Antibody Fv designs against S-adenosylmethionine decarboxylase proenzyme

Target, from Alteromonadaceae (possibly one domain of the protein): MRLVSQQASVKGKHLLINLYEAKHLTSCTYIEEQLERVVRLCGATLLDINIHSFGENQGVTGVAMLAESHISIHTWPENGFAAIDVFMCGDCDPENAVAPLEAAFEAKRIEVTCIHRGTVGNSEKALK

Starting Fv, heavy and light variable domains: VH: DVQLQESGPSLVKPSQTLSLTCSVTGDSVIAGSVSWIRKFPGNRLEYMGYVIGERKKYYNPSLKSRISITRDTSKNQYYLDLNSVTTEDTATYYCANRALSYWGQGTLVTVSA VL: DIVLTQSPATLSVTPGNSVSLSCRASQSVNNDLHWYQQKSHESPRLLIKYASTLESGIPSRFRGRGRGTRFRLSINSVETEDFGMYFCQQNQQTPWTFGGGTKLEIK

Computed backbone of the complex, before any changes:
């Protein structure tokens, strides 16, 4: 008698965070510090982090690589805007990133969208 | 809150390795990355390096071939090793969180024959 | 390396008067400039982060301003506990560096 295996889908939460009228959008060291802090608040494990500046008083782009997935950021200081995504699986709490990021960048308005990743309907096979 | 405390020998002979420990207690969110800083006689401060996460480390190029910063997560301790010391390495050594908002009390290390 | 030049080296003041300390960077550090106080036999204490943000628990008589290459720390109505060394520090570019310090002393 052969057991029918079910394919399990990988689940993750992906937060898309838009920060408007935000400040502190040009400092690689500040942004790196804030992402490191957020990783710990979400219960994730930081593997590596790289932040790239596009020049003096220009925006930055960056990625924190996690054992549980990633956080990325891209900033437009000329518009006071930052786009952040927090993607985590496992026993992490990505929602814990929202308030600290709003505070760290002094955003006047924040939009958060949560998307569940990797959930697929079950499939079953029956054997006789 | 975070508390950091340096420990190690106060006297090291030239050519030996200076080894210090930073013990960290308190808020684990703040304690996850550590910097080492030293203050020379005459009030000159030098940033030595940091460790972040599992892999990211930075060492001041002036110390690069001599410095190692490591971590033991099971003990919440961070270590500074500085090889081949000379009398010019005499300083007060501090550990701090990476934001440099919490500092240990400092430990004076004298390098003398 | 980014050199931070602090002036004056020593500043004598009568308590109750106000002072301003300078830090000049050899190249732009944007707002990645921080101010520390260090009293005799104590560890440095962060006063101002990112040029102008007051650290929690620091009295409001401390104020920072500046961007780019020129920064100032102001102390309104100096109190006796304010005497000591003051350092600026930049973390915009590695190696991170400190200024040479300003000693604030009683006149």
């Amino acid at each position: 008698m052969r057991l029918v295996s079910q394919q399990a889908s990988v689940k993750g939460k992906h937060l898309l965070i838009n920060l408007y009228e935000a400040k502190h959008l040009t400092s690689c060291t500040y942004i790196e510090e804030q992402l490191e802090r957020v990783v710990r608040l979400c219960g994730a494990t930081l593997l590596d982090i790289n932040i790239h500046s596009f020049g003096e008083n220009q925006g930055v782009t960056g990625v924190a690589m996690l054992a549980e997935s990633h956080i990325s950021i891209h900033t437009w200081p000329e518009n006071g805007f930052a786009a952040i995504d927090v993607f985590m699986c496992g026993d992490c709490d990505p929602e814990n990133a929202v308030a600290p990021l709003e505070a760290a960048f002094e955003a006047k308005r924040i939009e958060v969208t949560c998307i569940h990743r990797g959930t697929v309907g079950n499939s079953e096979k029956a054997l006789k | 809150d975070v508390q950091l405390q340096e420990s190690g020998p106060s006297l090291v002979k030239p050519s030996q390795t200076l080894s210090l420990t930073c013990s960290v207690t308190g808020d684990s969110v703040i304690a996850g990355s550590v910097s080492w800083i030293r203050k020379f006689p005459g009030n000159r401060l030098e940033y030595m390096g940091y460790v972040i996460g599992e892999r990211k480390k930075y060492y001041n190029p002036s110390l690069k071939s001599r410095i190692s910063i490591t971590r033991d997560t099971s003990k919440n301790q961070y270590y500074l090793d500085l090889n081949s010391v000379t009398t010019e390495d005499t300083a007060t050594y501090y550990c701090a969180n990476r934001a440099l908002s919490y500092w240990g009390q400092g430990t004076l290390v004298t390098v003398s024959a | 390396d980014i050199v931070l030049t602090q002036s004056p080296a020593t500043l004598s003041v009568t308590p109750g008067n106000s002072v301003s300390l300078s830090c000049r960077a050899s190249q732009s550090v944007n707002n990645d400039l921080h101010w520390y106080q260090q009293k005799s036999h104590e560890s440095p204490r962060l006063l101002i982060k990112y040029a102008s943000t007051l650290e929690s628990g620091i009295p409001s008589r401390f104020r920072g301003r500046g961007r780019g290459t020129r920064f100032r720390l102001s102390i309104n109505s100096v109190e006796t506990e304010d005497f000591g060394m003051y350092f600026c520090q930049q973390n915009q570019q590695t190696p991170w560096t400190f200024g040479g310090g300003t000693k604030l002393e009683i006149k």

The target site centers on a helix bearing T29, Y30, the acidic E32, E33 and E36, and R40. Beside it lie a loop running into a strand (A44 to I49) and the loop residues H24, S27, E56 and N57. All structures and binding outcomes here are computational predictions, not experimental measurements. Numbering runs sequentially along each chain and follows no antibody scheme. Fv residues are marked heavy or light, and each design is compared with the current lead, initially the starting Fv.

Design 1. Heavy R98F with light N31E ranks better and becomes the current lead. In CDR-H3, arginine forms a salt bridge with target E32; phenylalanine gives that up and lies across target T29, E32 and E33. Light 31, in CDR-L1, has no steady contact as either residue. Elsewhere, heavy K56 gains packing on target I49, and heavy R71 no longer sits near the like charge of target R40. Broader coverage of the helix may outweigh the salt bridge, but the mutations are not separated.

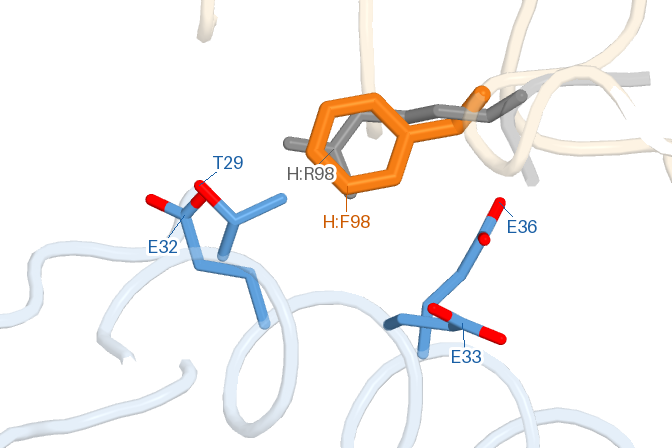
Heavy R98F beside target T29, E32, E33 and E36, with the old side chain gray, the new one orange and target residues blue. In every panel, a dashed line is a polar contact in that particular model; the text goes by what most predictions agree on, which may be fewer bonds.

Design 2. Heavy R55K with light N91R is predicted to weaken binding. Heavy K55, in CDR-H2, keeps the backbone pairing with target L47 and the packing on D48, and adds packing on L47. Light R91, in CDR-L3, preserves asparagine's contacts with target T29 and adds a salt bridge to E33. These apparent gains leave the decline unexplained.

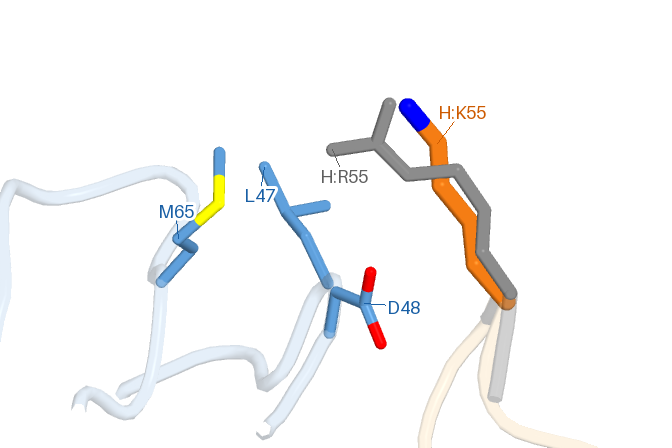
Heavy R55K with target L47, D48 and M65.

Design 3. Heavy G53I with light N91Q ranks far worse. In the current lead, heavy G53 of CDR-H2 only grazes target L46 and L47, while light N91 packs against target T29 and hydrogen-bonds to it through the backbone. The mutant cannot be placed reliably on the target. Replacing glycine could distort the loop next to the target strand, though the longer light-chain amide may also contribute.

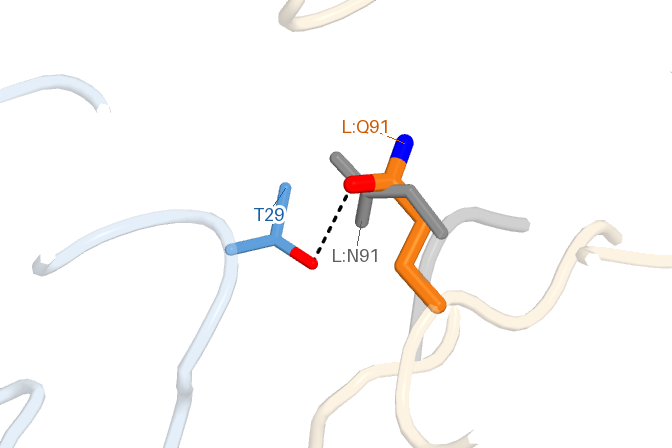
Light N91Q with target T29.

Design 4. Heavy F98L alone is strongly disfavored by the calculation. The phenylalanine spans target T29, E32 and E33, and with leucine no dependable binding arrangement emerges. Hydrophobicity by itself seems insufficient here: a flat ring can cover the aliphatic parts of these side chains in a way that a shorter, branched group probably cannot.

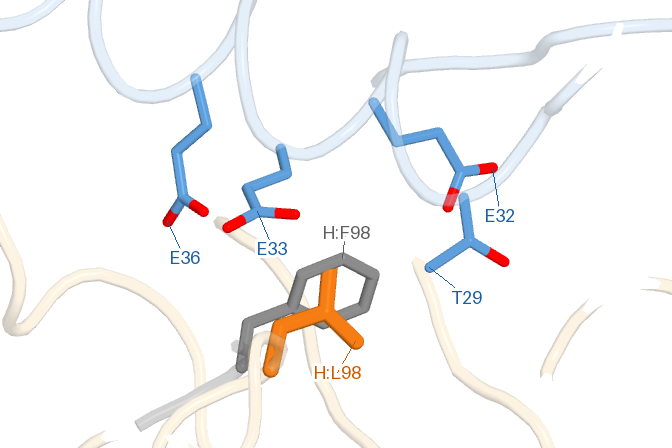
Heavy F98L near target T29, E32, E33 and E36.

Design 5. Heavy V29L leaves predicted affinity about the same and is not kept. Valine at this CDR-H1 position makes a backbone hydrogen bond to target R40, whereas leucine packs against target R40 and L41. The exchange appears roughly even, suggesting room for either aliphatic residue at this end of the helix.

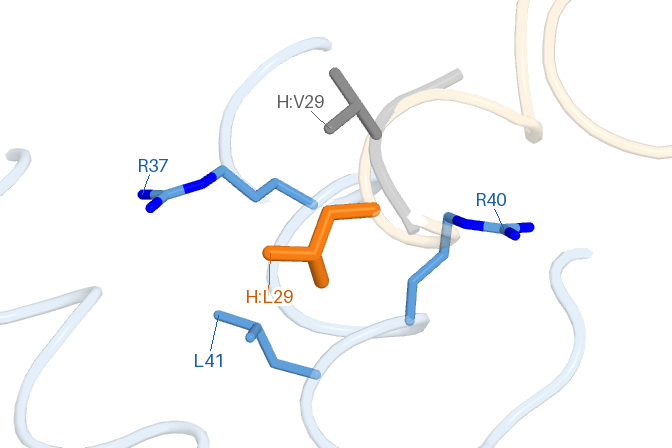
Heavy V29L alongside target R37, R40 and L41.

Design 6. Heavy E54W/K56V is expected to be a much weaker binder. In the current lead, heavy E54 pairs backbone to backbone with target L46 and L47 and packs on L47. Heavy K56 forms a salt bridge to target E32, hydrogen-bonds to the I49 backbone and packs on I49. The mutant's placement is uncertain. Valine cannot supply lysine's charge or reach, and tryptophan may crowd the strand, so either CDR-H2 change could be responsible.

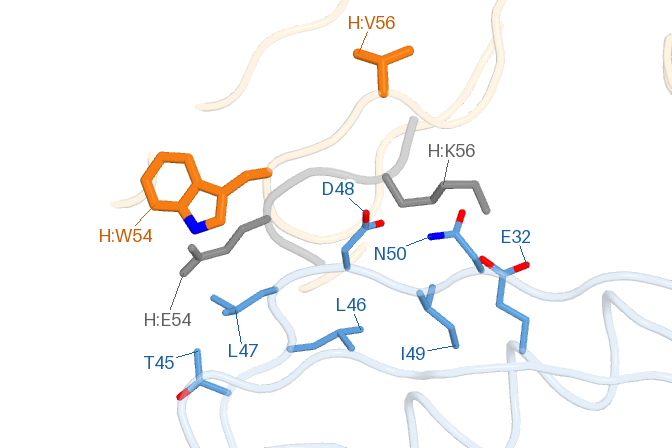
Heavy E54W/K56V with target E32 and T45 through N50.

Design 7. Heavy E54I/F98Y ranks level with the current lead, which stays. Heavy I54 packs on target T45 and L47 and retains the backbone pairing with L46, though not with L47. Heavy Y98 covers the same helix residues as phenylalanine and adds a hydrogen bond to target E32. Light S28 gains packing on target E56, while heavy S28 loses its backbone hydrogen bond to target R40. The result is consistent with either ring serving at heavy 98, although opposing effects could cancel.

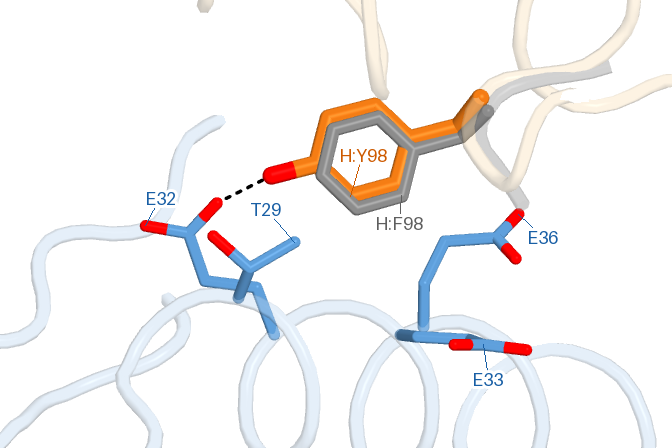
Heavy F98Y with target T29, E32, E33 and E36.

Design 8. With heavy S28R/A99Y, predicted affinity is much lower. Heavy 28, in CDR-H1, goes from a backbone hydrogen bond with target R40 to scarcely any contact, and now brings a like charge. Heavy Y99, in CDR-H3, keeps alanine's packing on target E33 and adds hydrogen bonds to E36 and R40, but heavy F98 loses its packing on target E32. Charge repulsion or displacement of the neighboring ring could outweigh the new bonds.

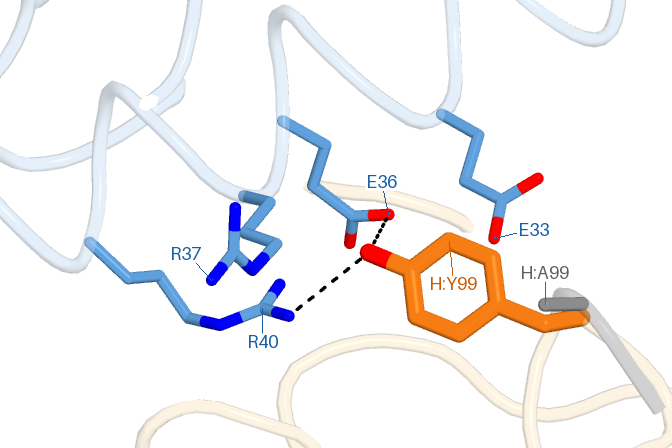
Heavy A99Y among target E33, E36, R37 and R40.

Design 9. Heavy I30A/F98L ranks worse. Heavy 30, in CDR-H1, makes only marginal contact with target R40 before and after. Heavy L98 just brushes target E33, in place of the ring's broad packing, and heavy S28 loses its backbone bond to target R40. This supports the reading of design 4, though the contacts do not show why the penalty is smaller here.

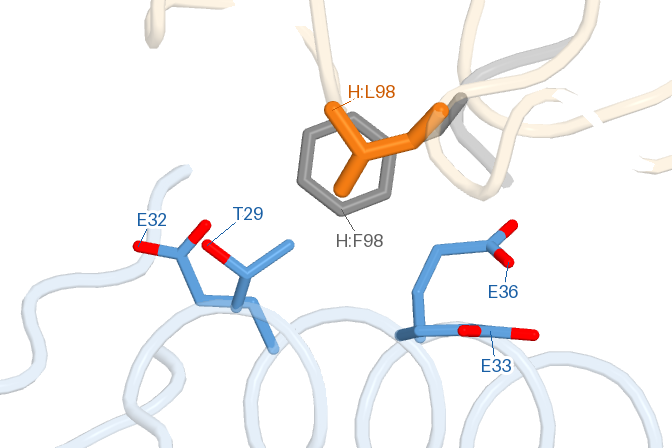
Heavy F98L against target T29, E32, E33 and E36.

Design 10. Heavy E54I with light W96R is predicted to weaken binding sharply. In the current lead, heavy E54 runs along target L46 and L47, and light W96 of CDR-L3 packs on target T29. No trustworthy complex is obtained for the mutant. Because heavy E54I is tolerated in design 7, albeit with another partner, suspicion falls on light W96R, which replaces a large aromatic surface with a flexible charge.

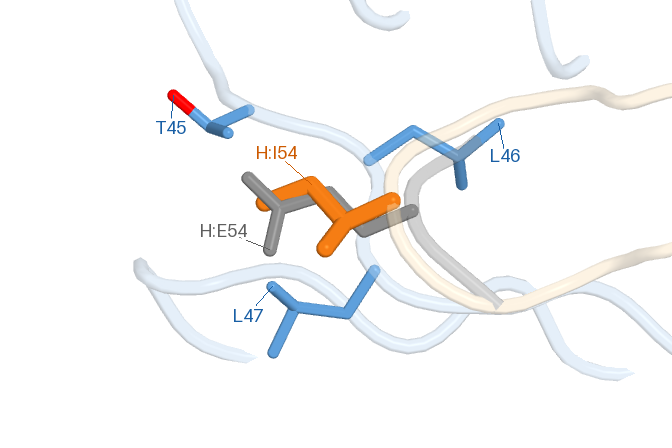
Heavy E54I beside target T45, L46 and L47.

Design 11. The calculation disfavors heavy S33P/I52V. Heavy S33, in CDR-H1, hydrogen-bonds to target E36 through both backbone and side chain; proline has neither an amide hydrogen nor a hydroxyl and only packs there. In CDR-H2, the shorter heavy V52 still touches target E36 but no longer reaches I49. Heavy A99 also loses its packing on target E33. New packing by light S28 on target E56 and light D32 on target S27 apparently fails to compensate.

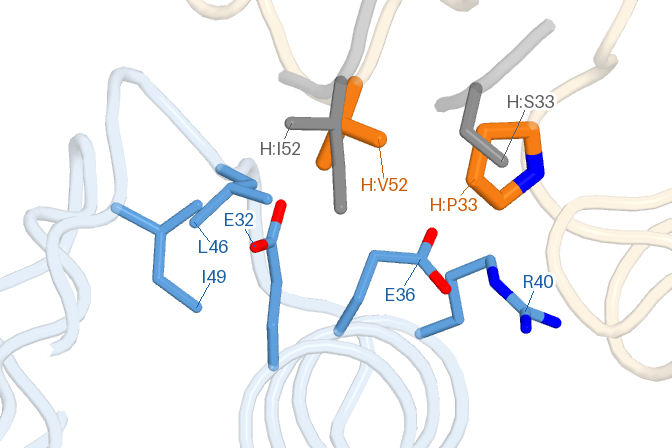
Heavy S33P/I52V with target E32, E36, R40, L46 and I49.

Design 12. Light Y50I ranks far better and becomes the current lead. The CDR-L2 tyrosine packs on target Y30 and hydrogen-bonds to E33. Isoleucine gives up that bond but packs on both target H24 and Y30. Light E31, carried since design 1, now hydrogen-bonds to target H24 and packs against it. The smaller, branched side chain plausibly lets the light chain settle against this loop.

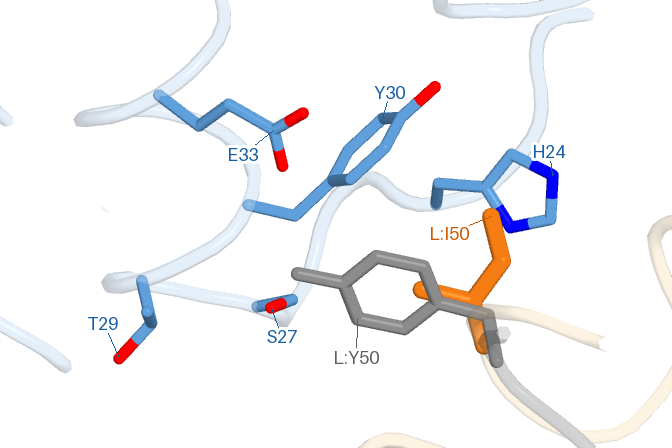
Light Y50I with target H24, S27, T29, Y30 and E33.

Design 13. Heavy G53R gives a much lower predicted affinity, and the Fv has no well-defined position on the target. The glycine hardly contacts target L46 and L47, yet replacing it is enough to cause the drop. Together with design 3, this suggests that the loop needs glycine's backbone freedom or lacks room for a large side chain.

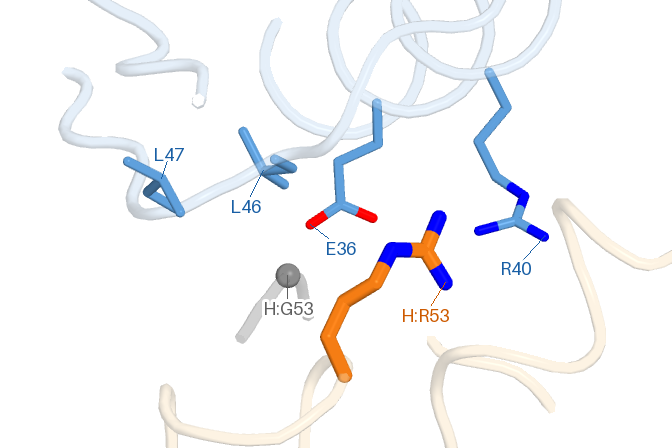
Heavy G53R near target E36, R40, L46 and L47.

Design 14. Heavy G32S with light S28Q makes no clear difference to the ranking and is set aside. In CDR-H1, glycine has little contact with target E36 and R40, while serine adds a hydrogen bond to E36. In CDR-L1, glutamine keeps serine's hydrogen bond to target E56 and adds packing. These modest additions may only repay the cost of removing water from polar groups.

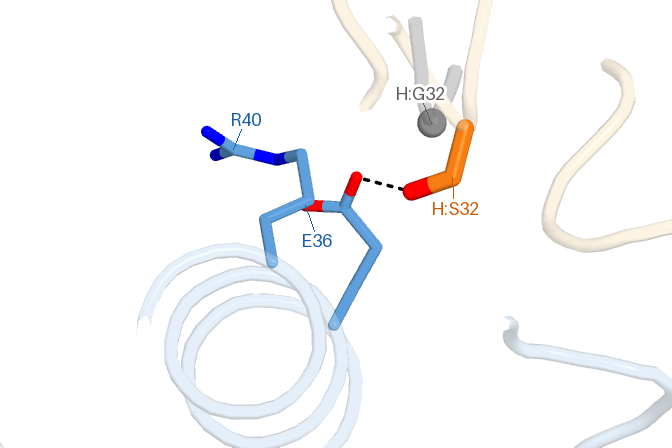
Heavy G32S with target E36 and R40.

Design 15. Light D32N is expected to be a weaker binder. Asparagine at this CDR-L1 position keeps the hydrogen bond to target S27 but loses aspartate's packing there, and neighboring light E31 loses its hold on target H24. Although the side chains are nearly the same size, the carboxylate seems better at keeping this loop seated.

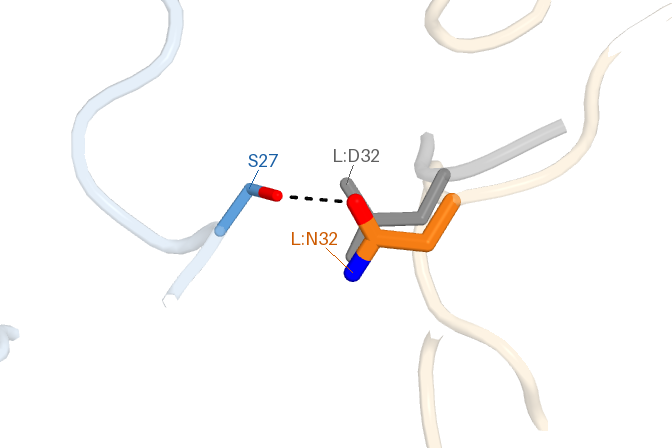
Light D32N next to target S27.

Design 16. Heavy G32Q/I52L is favored by the calculation and becomes the current lead. Where glycine contributes little, heavy Q32 packs on target E36 and R40 and hydrogen-bonds to the backbone of A44 and L46. Heavy L52 extends isoleucine's packing on target E36 to L46 and I49. Hydrogen bonds also appear from heavy S33 to target E36 and from light N91 to target E33, and light K49 forms a salt bridge with target E33. The mutations appear to fill the space between helix and strand, but their shares are unknown.

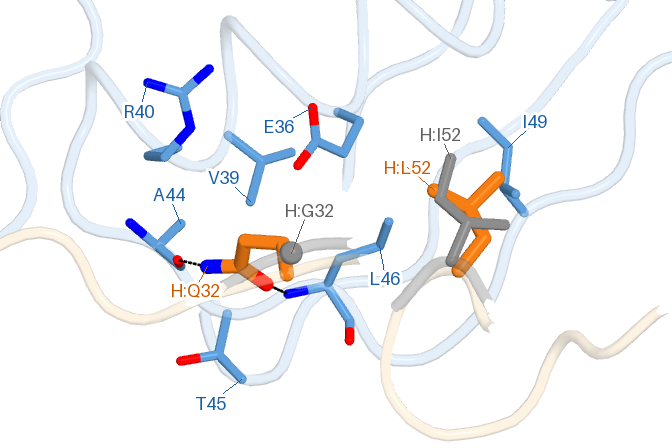
Heavy G32Q/I52L with target E36, V39, R40, A44, T45, L46 and I49.

The best design overall is design 16, carrying heavy G32Q/I52L/R98F and light N31E/Y50I. It ranks far better than the starting Fv, and its interface is modelled with confidence.

Final Fv: VH: DVQLQESGPSLVKPSQTLSLTCSVTGDSVIAQSVSWIRKFPGNRLEYMGYVLGERKKYYNPSLKSRISITRDTSKNQYYLDLNSVTTEDTATYYCANFALSYWGQGTLVTVSA VL: DIVLTQSPATLSVTPGNSVSLSCRASQSVNEDLHWYQQKSHESPRLLIKIASTLESGIPSRFRGRGRGTRFRLSINSVETEDFGMYFCQQNQQTPWTFGGGTKLEIK

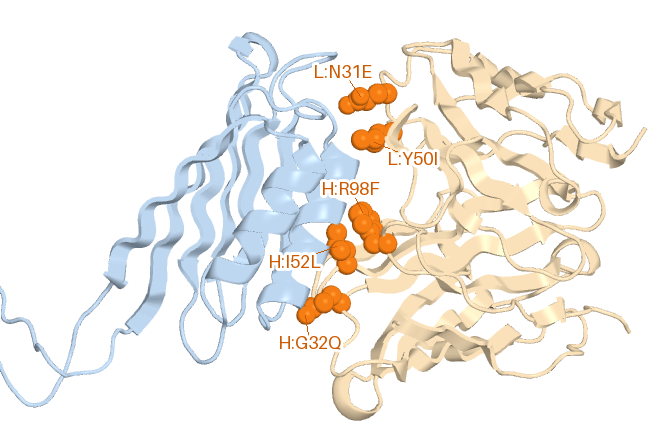
The final complex, with the target pale blue, the Fv pale orange and side chains that differ from the start as orange spheres.

On the target helix, the predictions favor an aromatic ring at heavy 98 over T29, E32 and E33, with light W96 and N91 also against T29. Nearby, they favor a small heavy 99, a hydrogen-bond donor at heavy 33 for target E36, and lysine at heavy 56 for target E32. Between helix and strand, the preferred pair is glutamine at heavy 32, long enough to reach the target backbone, and leucine at heavy 52. Heavy 54 and 55 pair with the strand through their backbones, with glycine retained at heavy 53. At target H24, S27 and Y30, the favored arrangement is a compact hydrophobic residue at light 50 with acidic light 31 and 32. Heavy 29 accepts valine or leucine.

The clearest things to avoid, according to the calculations, are a bulky heavy 53, leucine at heavy 98 and a neutral amide at light 32. Paired mutations also cast doubt on proline at heavy 33, valine at heavy 56, tyrosine at heavy 99 and arginine at heavy 28, light 91 or light 96. Despite the acidic helix, an added salt bridge or hydrogen bond does not reliably raise predicted affinity, and the improved designs all gain close packing.